Side-chain requirements of a minibinder against tRNA 5-hydroxyuridine methyltransferase

The target, tRNA 5-hydroxyuridine methyltransferase from Bacillota, is represented by this sequence: MNSIVNEQLQDYLRQLSKSKDETILELEEFAKNNHIPIVEPEVRQLLKMILLTEQPKSILEIGTAIGYSSIVMKKTCPAAKITTVENYEENANFARENFEKYGYDDIELIFGDGYEVMKNMDTKFDLIFIDAAKGQYIKYFEEAVRLSNKNSVIVCDNVLFRGMVCEKEFYEHRHRKITIVKRLREFLEIISDSSKYDTTIIPIDDGMSITKLK

The starting design is a 71-residue minibinder: RRRFDRFESIDDVYRFLRRRFPGDRGTEIRDILALAEDGDDDYEDLFEDYGGLDPDDEEVREFRRFFRRRR

A model of the two together, with the target as the first chain:
């Protein structure tokens, strides 16, 4: 069993979460046709709810891909200044095309390594969304904390890795030992330290963490 | 027999992995590349769920050589 949630329930929630927005539907088709992963519909709806509740004025995204989540966030909070970072040139080019095509030219795209770009930033963000290489989430989170103010929220996507993070039998199957699972376990423990953070970890799709600094 | 040029950039490798692993599994491409860049051969365990890597595939051999050249 490789799914965090019952697959029938997951499919049902995705059906309930289908967008009627033509821009969102076109971007979803673009991602499918180009084999570029984007957040699933139920995750998109959770992200929208976080934004509606938090009303951030500044957003940093690590992992632009085709610009899908950037555009979702801008549609939800039109007044927010969004900065998004992408490491792969082909993805960055897709995102630039999509931003221009759909009229989101005011989203700032930075082409570069997400960690290196964050290290060179000095500004604070109201919301930081991380969707990057999962084995690197500790260092991304450390930089996200530095780039946060006391009202900021940090959101990390795909934090549960198909549920493998909780498998006790993982260490008995050495040929399937994965550095990512070990690093994600450590990450989840760090953000769950209630002396430093108010964190919830939501088992939706491949997991999402939502953290506020104490 | 496929004719194959060397990978010249990280984007060439990214395109190779996207061709090999289309669809929902694409989120793991970033993880594979990050592990390979660090010289952590555990990235090969990520391929086990997808049928593994054929060691006789010229692109697979170039994938491994590309990251070794960068270290």
């Amino acid at each position: 069993m490789n799914s965090i949630v019952n697959e029938q329930l997951q499919d049902y929630l995705r059906q309930l979460s289908k967008s009627k927005d033509e821009t969102i539907l076109e971007l979803e088709e673009f991602a499918k046709n180009n084999h570029i992963p984007i957040v699933e519909p139920e995750v998109r709806q959770l992200l929208k709810m976080i934004l509606l509740t938090e009303q951030p004025k500044s957003i940093l995204e690590i992992g632009t891909a085709i610009g899908y989540s950037s555009i979702v966030m801008k549609k939800t909070c039109p007044a927010a200044k969004i900065t998004t970072v992408e490491n792969y040139e082909e993805n960055a080019n897709f995102a630039r095309e999509n931003f221009e095509k759909y009229g989101y030219d005011d989203i700032e795209l930075i082409f570069g390594d997400g960690y290196e770009v964050m290290k060179n930033m000095d500004t604070k963000f109201d919301l930081i969304f991380i969707d990057a290489a999962k084995g690197q989430y500790i260092k991304y989170f450390e930089e996200a904390v530095r780039l946060s103010n006391k009202n900021s929220v940090i959101v990390c996507d795909n934090v549960l890795f198909r549920g493998m993070v909780c498998e006790k039998e993982f260490y008995e199957h050495r040929h399937r030992k994965i550095t990512i699972v070990k690093r994600l376990r450590e990450f989840l423990e760090i953000i769950s330290d209630s002396s430093k953070y108010d964190t919830t970890i939501i088992p939706i799709d491949d997991g999402m963490s939502i953290t506020k600094l104490k | 027999r496929r004719r194959f040029d060397r990978f010249e950039s990280i984007d060439d490798v990214y395109r190779f992995l996207r061709r090999r692993f289309p669809g929902d599994r694409g989120t793991e491409i970033r993880d594979i590349l990050a592990l390979a860049e660090d010289g952590d051969d555990d990235y090969e365990d990520l391929f086990e769920d997808y049928g593994g890597l054929d060691p006789d595939d010229e692109e697979v051999r170039e994938f491994r050589r590309f990251f070794r050249r960068r270290r």

Helix 1 of the binder lies against target Y88 to N91, helix 2 crosses target D131 to Q136, and helix 3 approaches target F161, R162 and R176 to I180. Below, residues belong to the binder unless assigned to the target. Each mutant is built from, and compared with, the best design so far, called the template. All structures and binding effects are computational predictions that only experiment could confirm.

1. Y14R replaces a helix 1 tyrosine that rests against target Y88 and N91 and hydrogen-bonds to the latter. Following this mutation, predicted binding is greatly reduced. The mutant has no reliable placement on the target. A flexible, charged chain is probably a poor substitute for a flat ring beside target Y88.

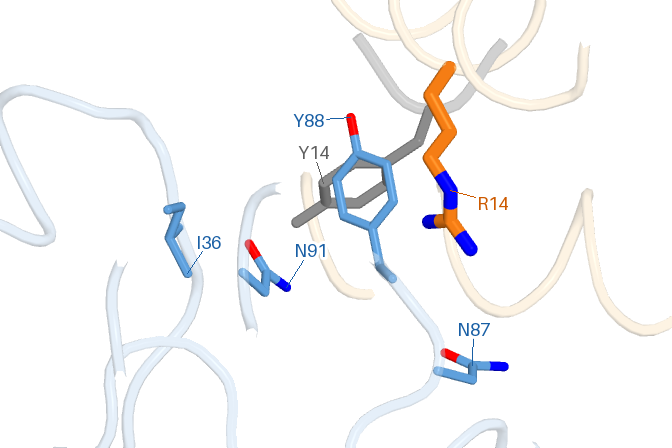
Y14R near target I36, Y88 and N91, with the old side chain gray, the new one orange and target residues blue. Dashes in these pictures mark polar contacts in a single prediction; the text goes by what most predictions agree on, which may be fewer bonds.

2. L35A shortens a helix 2 leucine that contacts target T179 and I180. There is reason to expect that it makes binding weaker. The bound arrangement becomes uncertain, plausibly because a methyl group cannot cover the nonpolar surface that leucine reaches.

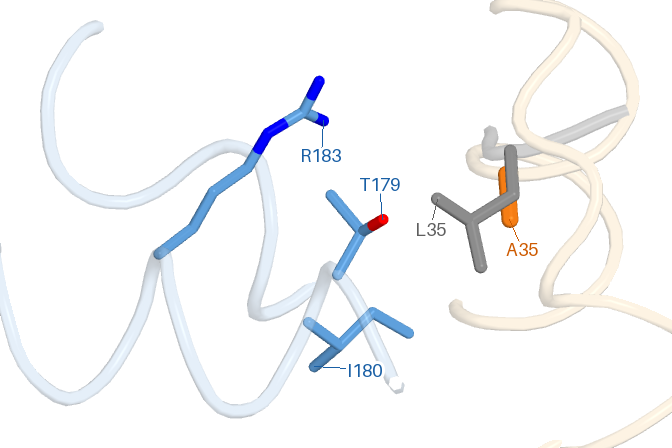
L35A beside target T179, I180 and R183.

3. A34D puts a carboxylate on helix 2, where alanine sits against target Q136. My guess from the prediction is that it weakens binding severely. No dependable complex emerges, which suggests that this spot lacks either room for aspartate or a way to compensate its charge.

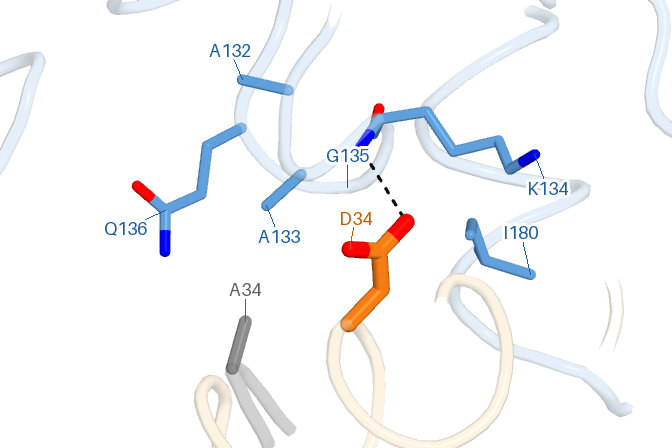
A34D with target A132 to Q136 and I180.

4. D49E lengthens a helix 3 acid that forms salt bridges with target R162 and R176. Given this mutation, the binder is expected to bind about as well as before. The glutamate makes no persistent contact, so the original bridges appear to contribute little, as is common for ion pairs exposed to water.

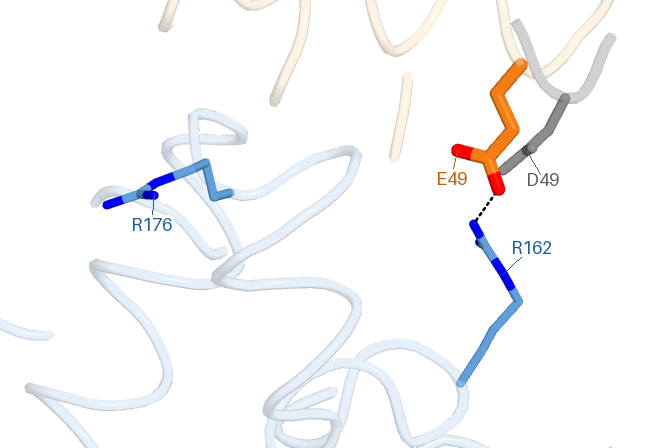
D49E near target R162 and R176.

5. D40N neutralizes a loop residue that hydrogen-bonds to target T179. With the template as the baseline, predicted affinity stays about level. Asparagine keeps that bond, although D11 loses one to the backbone of target E90. The contact at position 40 seems not to require a charge.

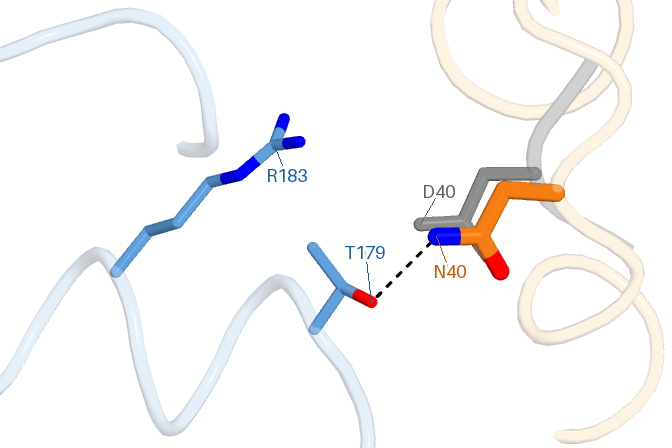
D40N beside target T179 and R183.

6. R18Q replaces a helix 1 arginine that pairs with target E90, touches target I36 and hydrogen-bonds to the backbone of target N34. Following the mutation, modelled binding is essentially unaltered. Glutamine only grazes this region. Elsewhere, target R162 loses both its salt bridge to D49 and its like-charged neighbor R25. These changes may offset each other, and the contacts of R18 appear dispensable.

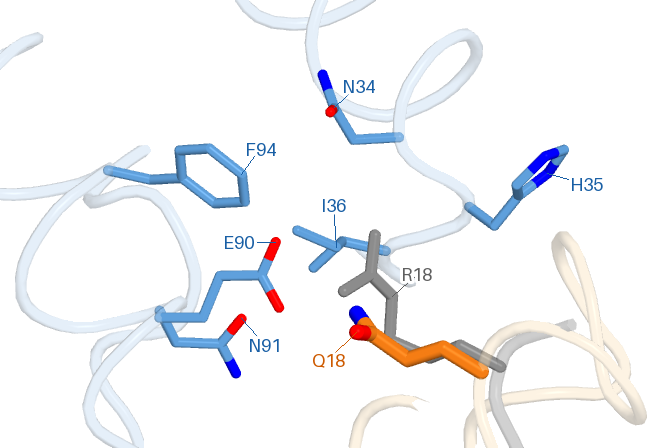
R18Q among target N34, H35, I36, E90 and N91.

7. T27W introduces a large ring on helix 2, where threonine touches target P37. There is reason to expect binding that is neither much stronger nor much weaker. Tryptophan lies against target K134, F161 and R162, while E28 loses contact with target F161, among other shifts. The added packing may simply trade against what is lost.

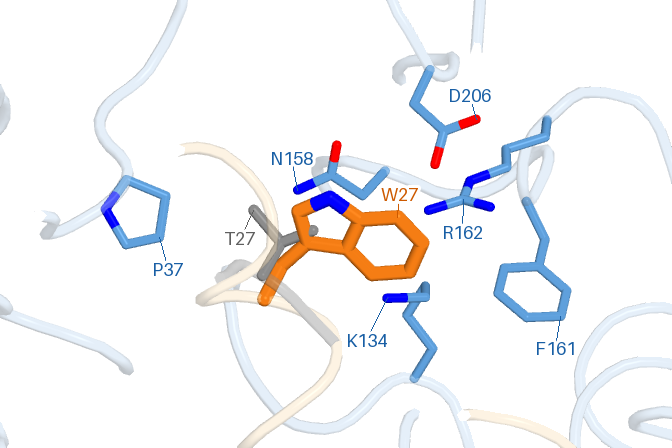
T27W with target P37, K134, F161 and R162.

8. R30L removes a helix 2 arginine that engages both the carboxylate and the backbone of target D131 and lies along target A132 and A133. My expectation is that it weakens binding drastically. The mutant cannot be placed with confidence. Leucine offers neither charge nor side-chain hydrogen bonds, which this acidic part of the site probably requires.

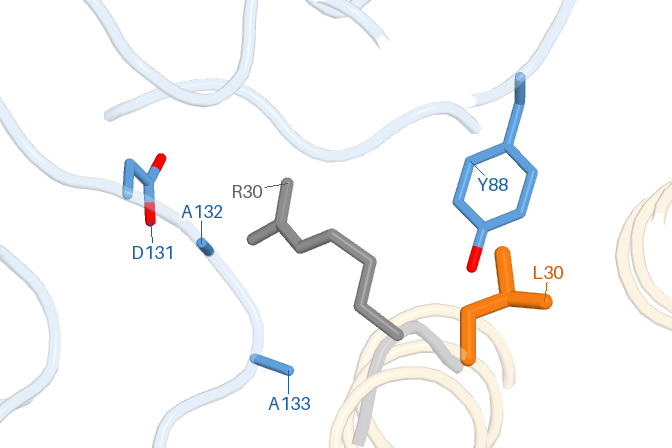
R30L, overlaid on the template's pose, with target Y88 and D131 to A133.

9. R19F exchanges a helix 1 arginine that has no stable contact with the target. If the binder is given this mutation, it is predicted to bind better, and the mutant becomes the template. Both F19 and R18 now lean on target H35, while D11 and R15 give up some contact with target E90. The gain plausibly comes from an aromatic ring covering the histidine.

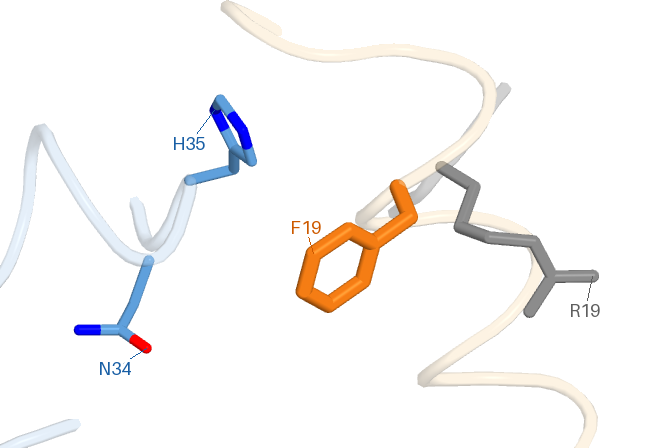
R19F beside target N34 and H35.

10. L35N places an amide where leucine meets target T179 and I180. Relative to the template, it lowers predicted affinity sharply. As with alanine, no trustworthy binding mode results. Since asparagine is closer to leucine in size, the two mutants together suggest that bulk here is useful only if it is nonpolar.

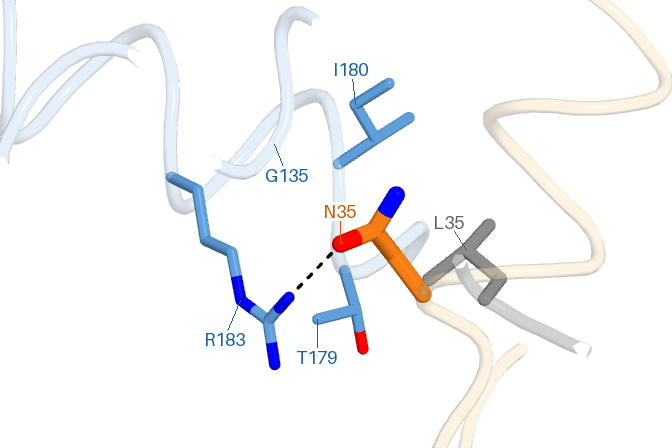
L35N with target G135, T179, I180 and R183.

11. D24L alters a loop aspartate that lay near the like-charged target E40 in the starting design but has no lasting contact in the template. Following this mutation, computed binding is enhanced, and it is carried forward with R19F. Leucine only brushes target P37 and R162, so its own contacts hardly explain the result. The binder may instead settle differently: the G23 backbone now hydrogen-bonds to target R162, I10 meets target Y88, and D11 regains its bond to target E90, although L46 and D49 lose contacts.

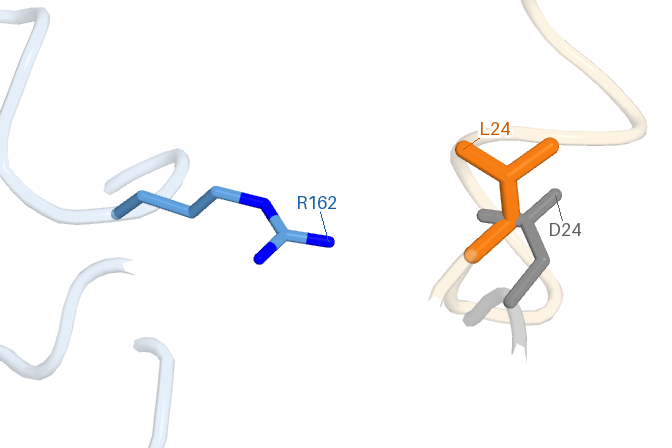
D24L near target R162.

12. D45E extends a helix 3 aspartate that scarcely reaches target R176. There is reason to expect little change in binding. Glutamate does lie against that arginine and form a salt bridge, but the cost of ordering and desolvating the pair may cancel the benefit.

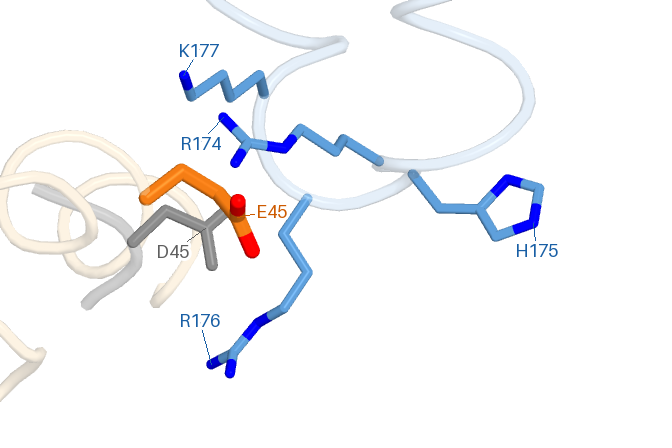
D45E alongside target R174 to K177.

13. D40N is now made in the current template, where the loop aspartate still hydrogen-bonds to target T179. My reading is that it leaves predicted binding roughly unchanged. The bond again survives, while T27 loses one to target N158. Acid and amide thus seem interchangeable here in both backgrounds.

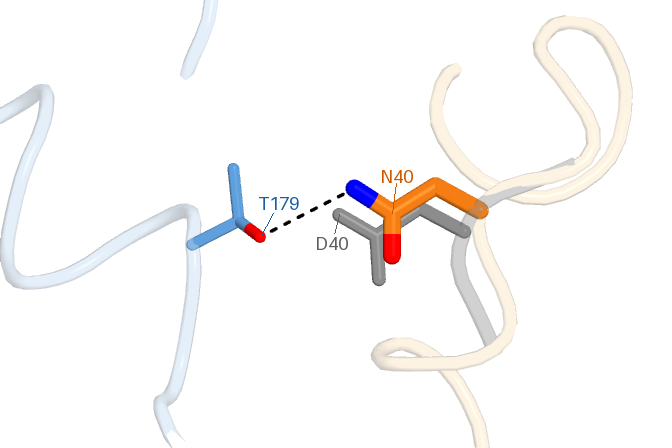
D40N beside target T179.

14. D42P replaces a helix 3 aspartate that nestles against target I178 and T179, hydrogen-bonding to their backbone and to the threonine side chain. Given proline, the binder is expected to bind far worse. Position 42 loses its hold on the target, D40 lets go of target T179, and Y50 parts from target R162. Proline cannot reproduce the carboxylate's hydrogen bonds and may also distort the local backbone.

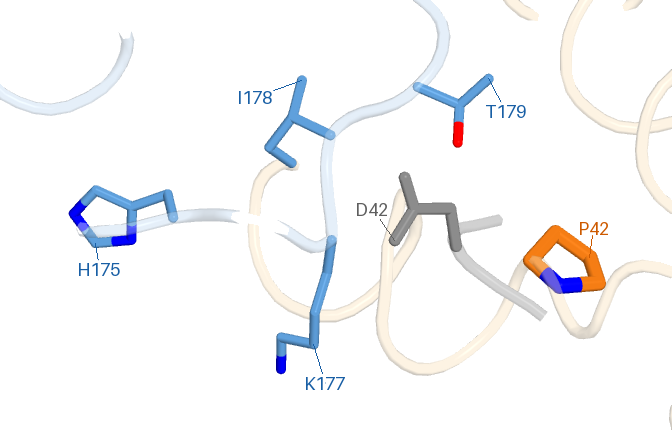
D42P with target H175, K177, I178 and T179.

15. D38E lengthens a helix 2 aspartate in marginal contact with target R183. With the template as the baseline, it raises predicted affinity and is retained. Glutamate forms a salt bridge with that arginine, although R30 loses a hydrogen bond to target N87. The extra methylene probably supplies the reach that aspartate lacks.

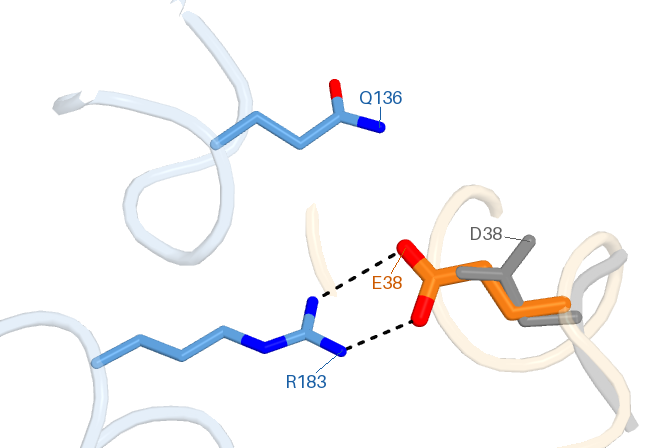
D38E near target Q136 and R183.

The best design combines R19F, D24L and D38E. Its interface is modelled with confidence, and it is predicted to bind far better than the starting design. Its sequence is: RRRFDRFESIDDVYRFLRFRFPGLRGTEIRDILALAEEGDDDYEDLFEDYGGLDPDDEEVREFRRFFRRRR

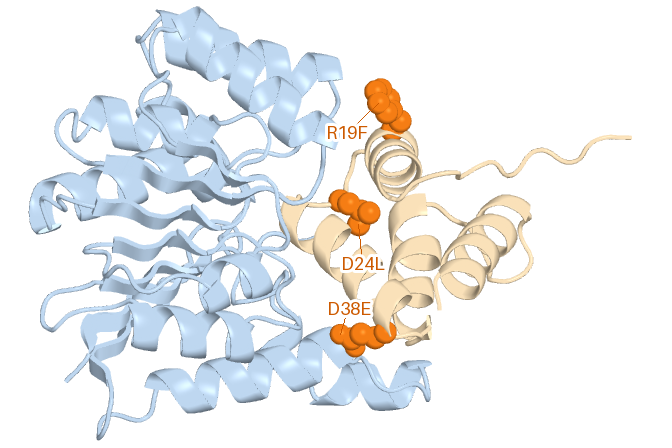
The final complex, with the target pale blue, the binder pale orange and the side chains from R19F, D24L and D38E as orange spheres.

The predictions favor an interface carried by Y14, R30, L35 and D42. Position 14 suits an aromatic, hydrogen-bonding side chain against target Y88 and N91. Position 30 suits a long cation that can reach a target acid, D131 at the start and E86 in the final model. Position 35 calls for nonpolar bulk against target T179 and I180, and position 42 for a hydrogen-bond acceptor at target T179. Around this core, the predictions favor a ring at 19 against target H35, leucine over aspartate at 24, and an acid at 38 long enough to reach target R183.

They disfavor arginine at 14, leucine at 30, aspartate in place of the small A34, a shortened or polar side chain at 35, and proline at 42. Positions 18, 27, 40, 45 and 49 tolerate the mutations tried without evident benefit, so a new salt bridge or a broader contact does not by itself improve predicted binding.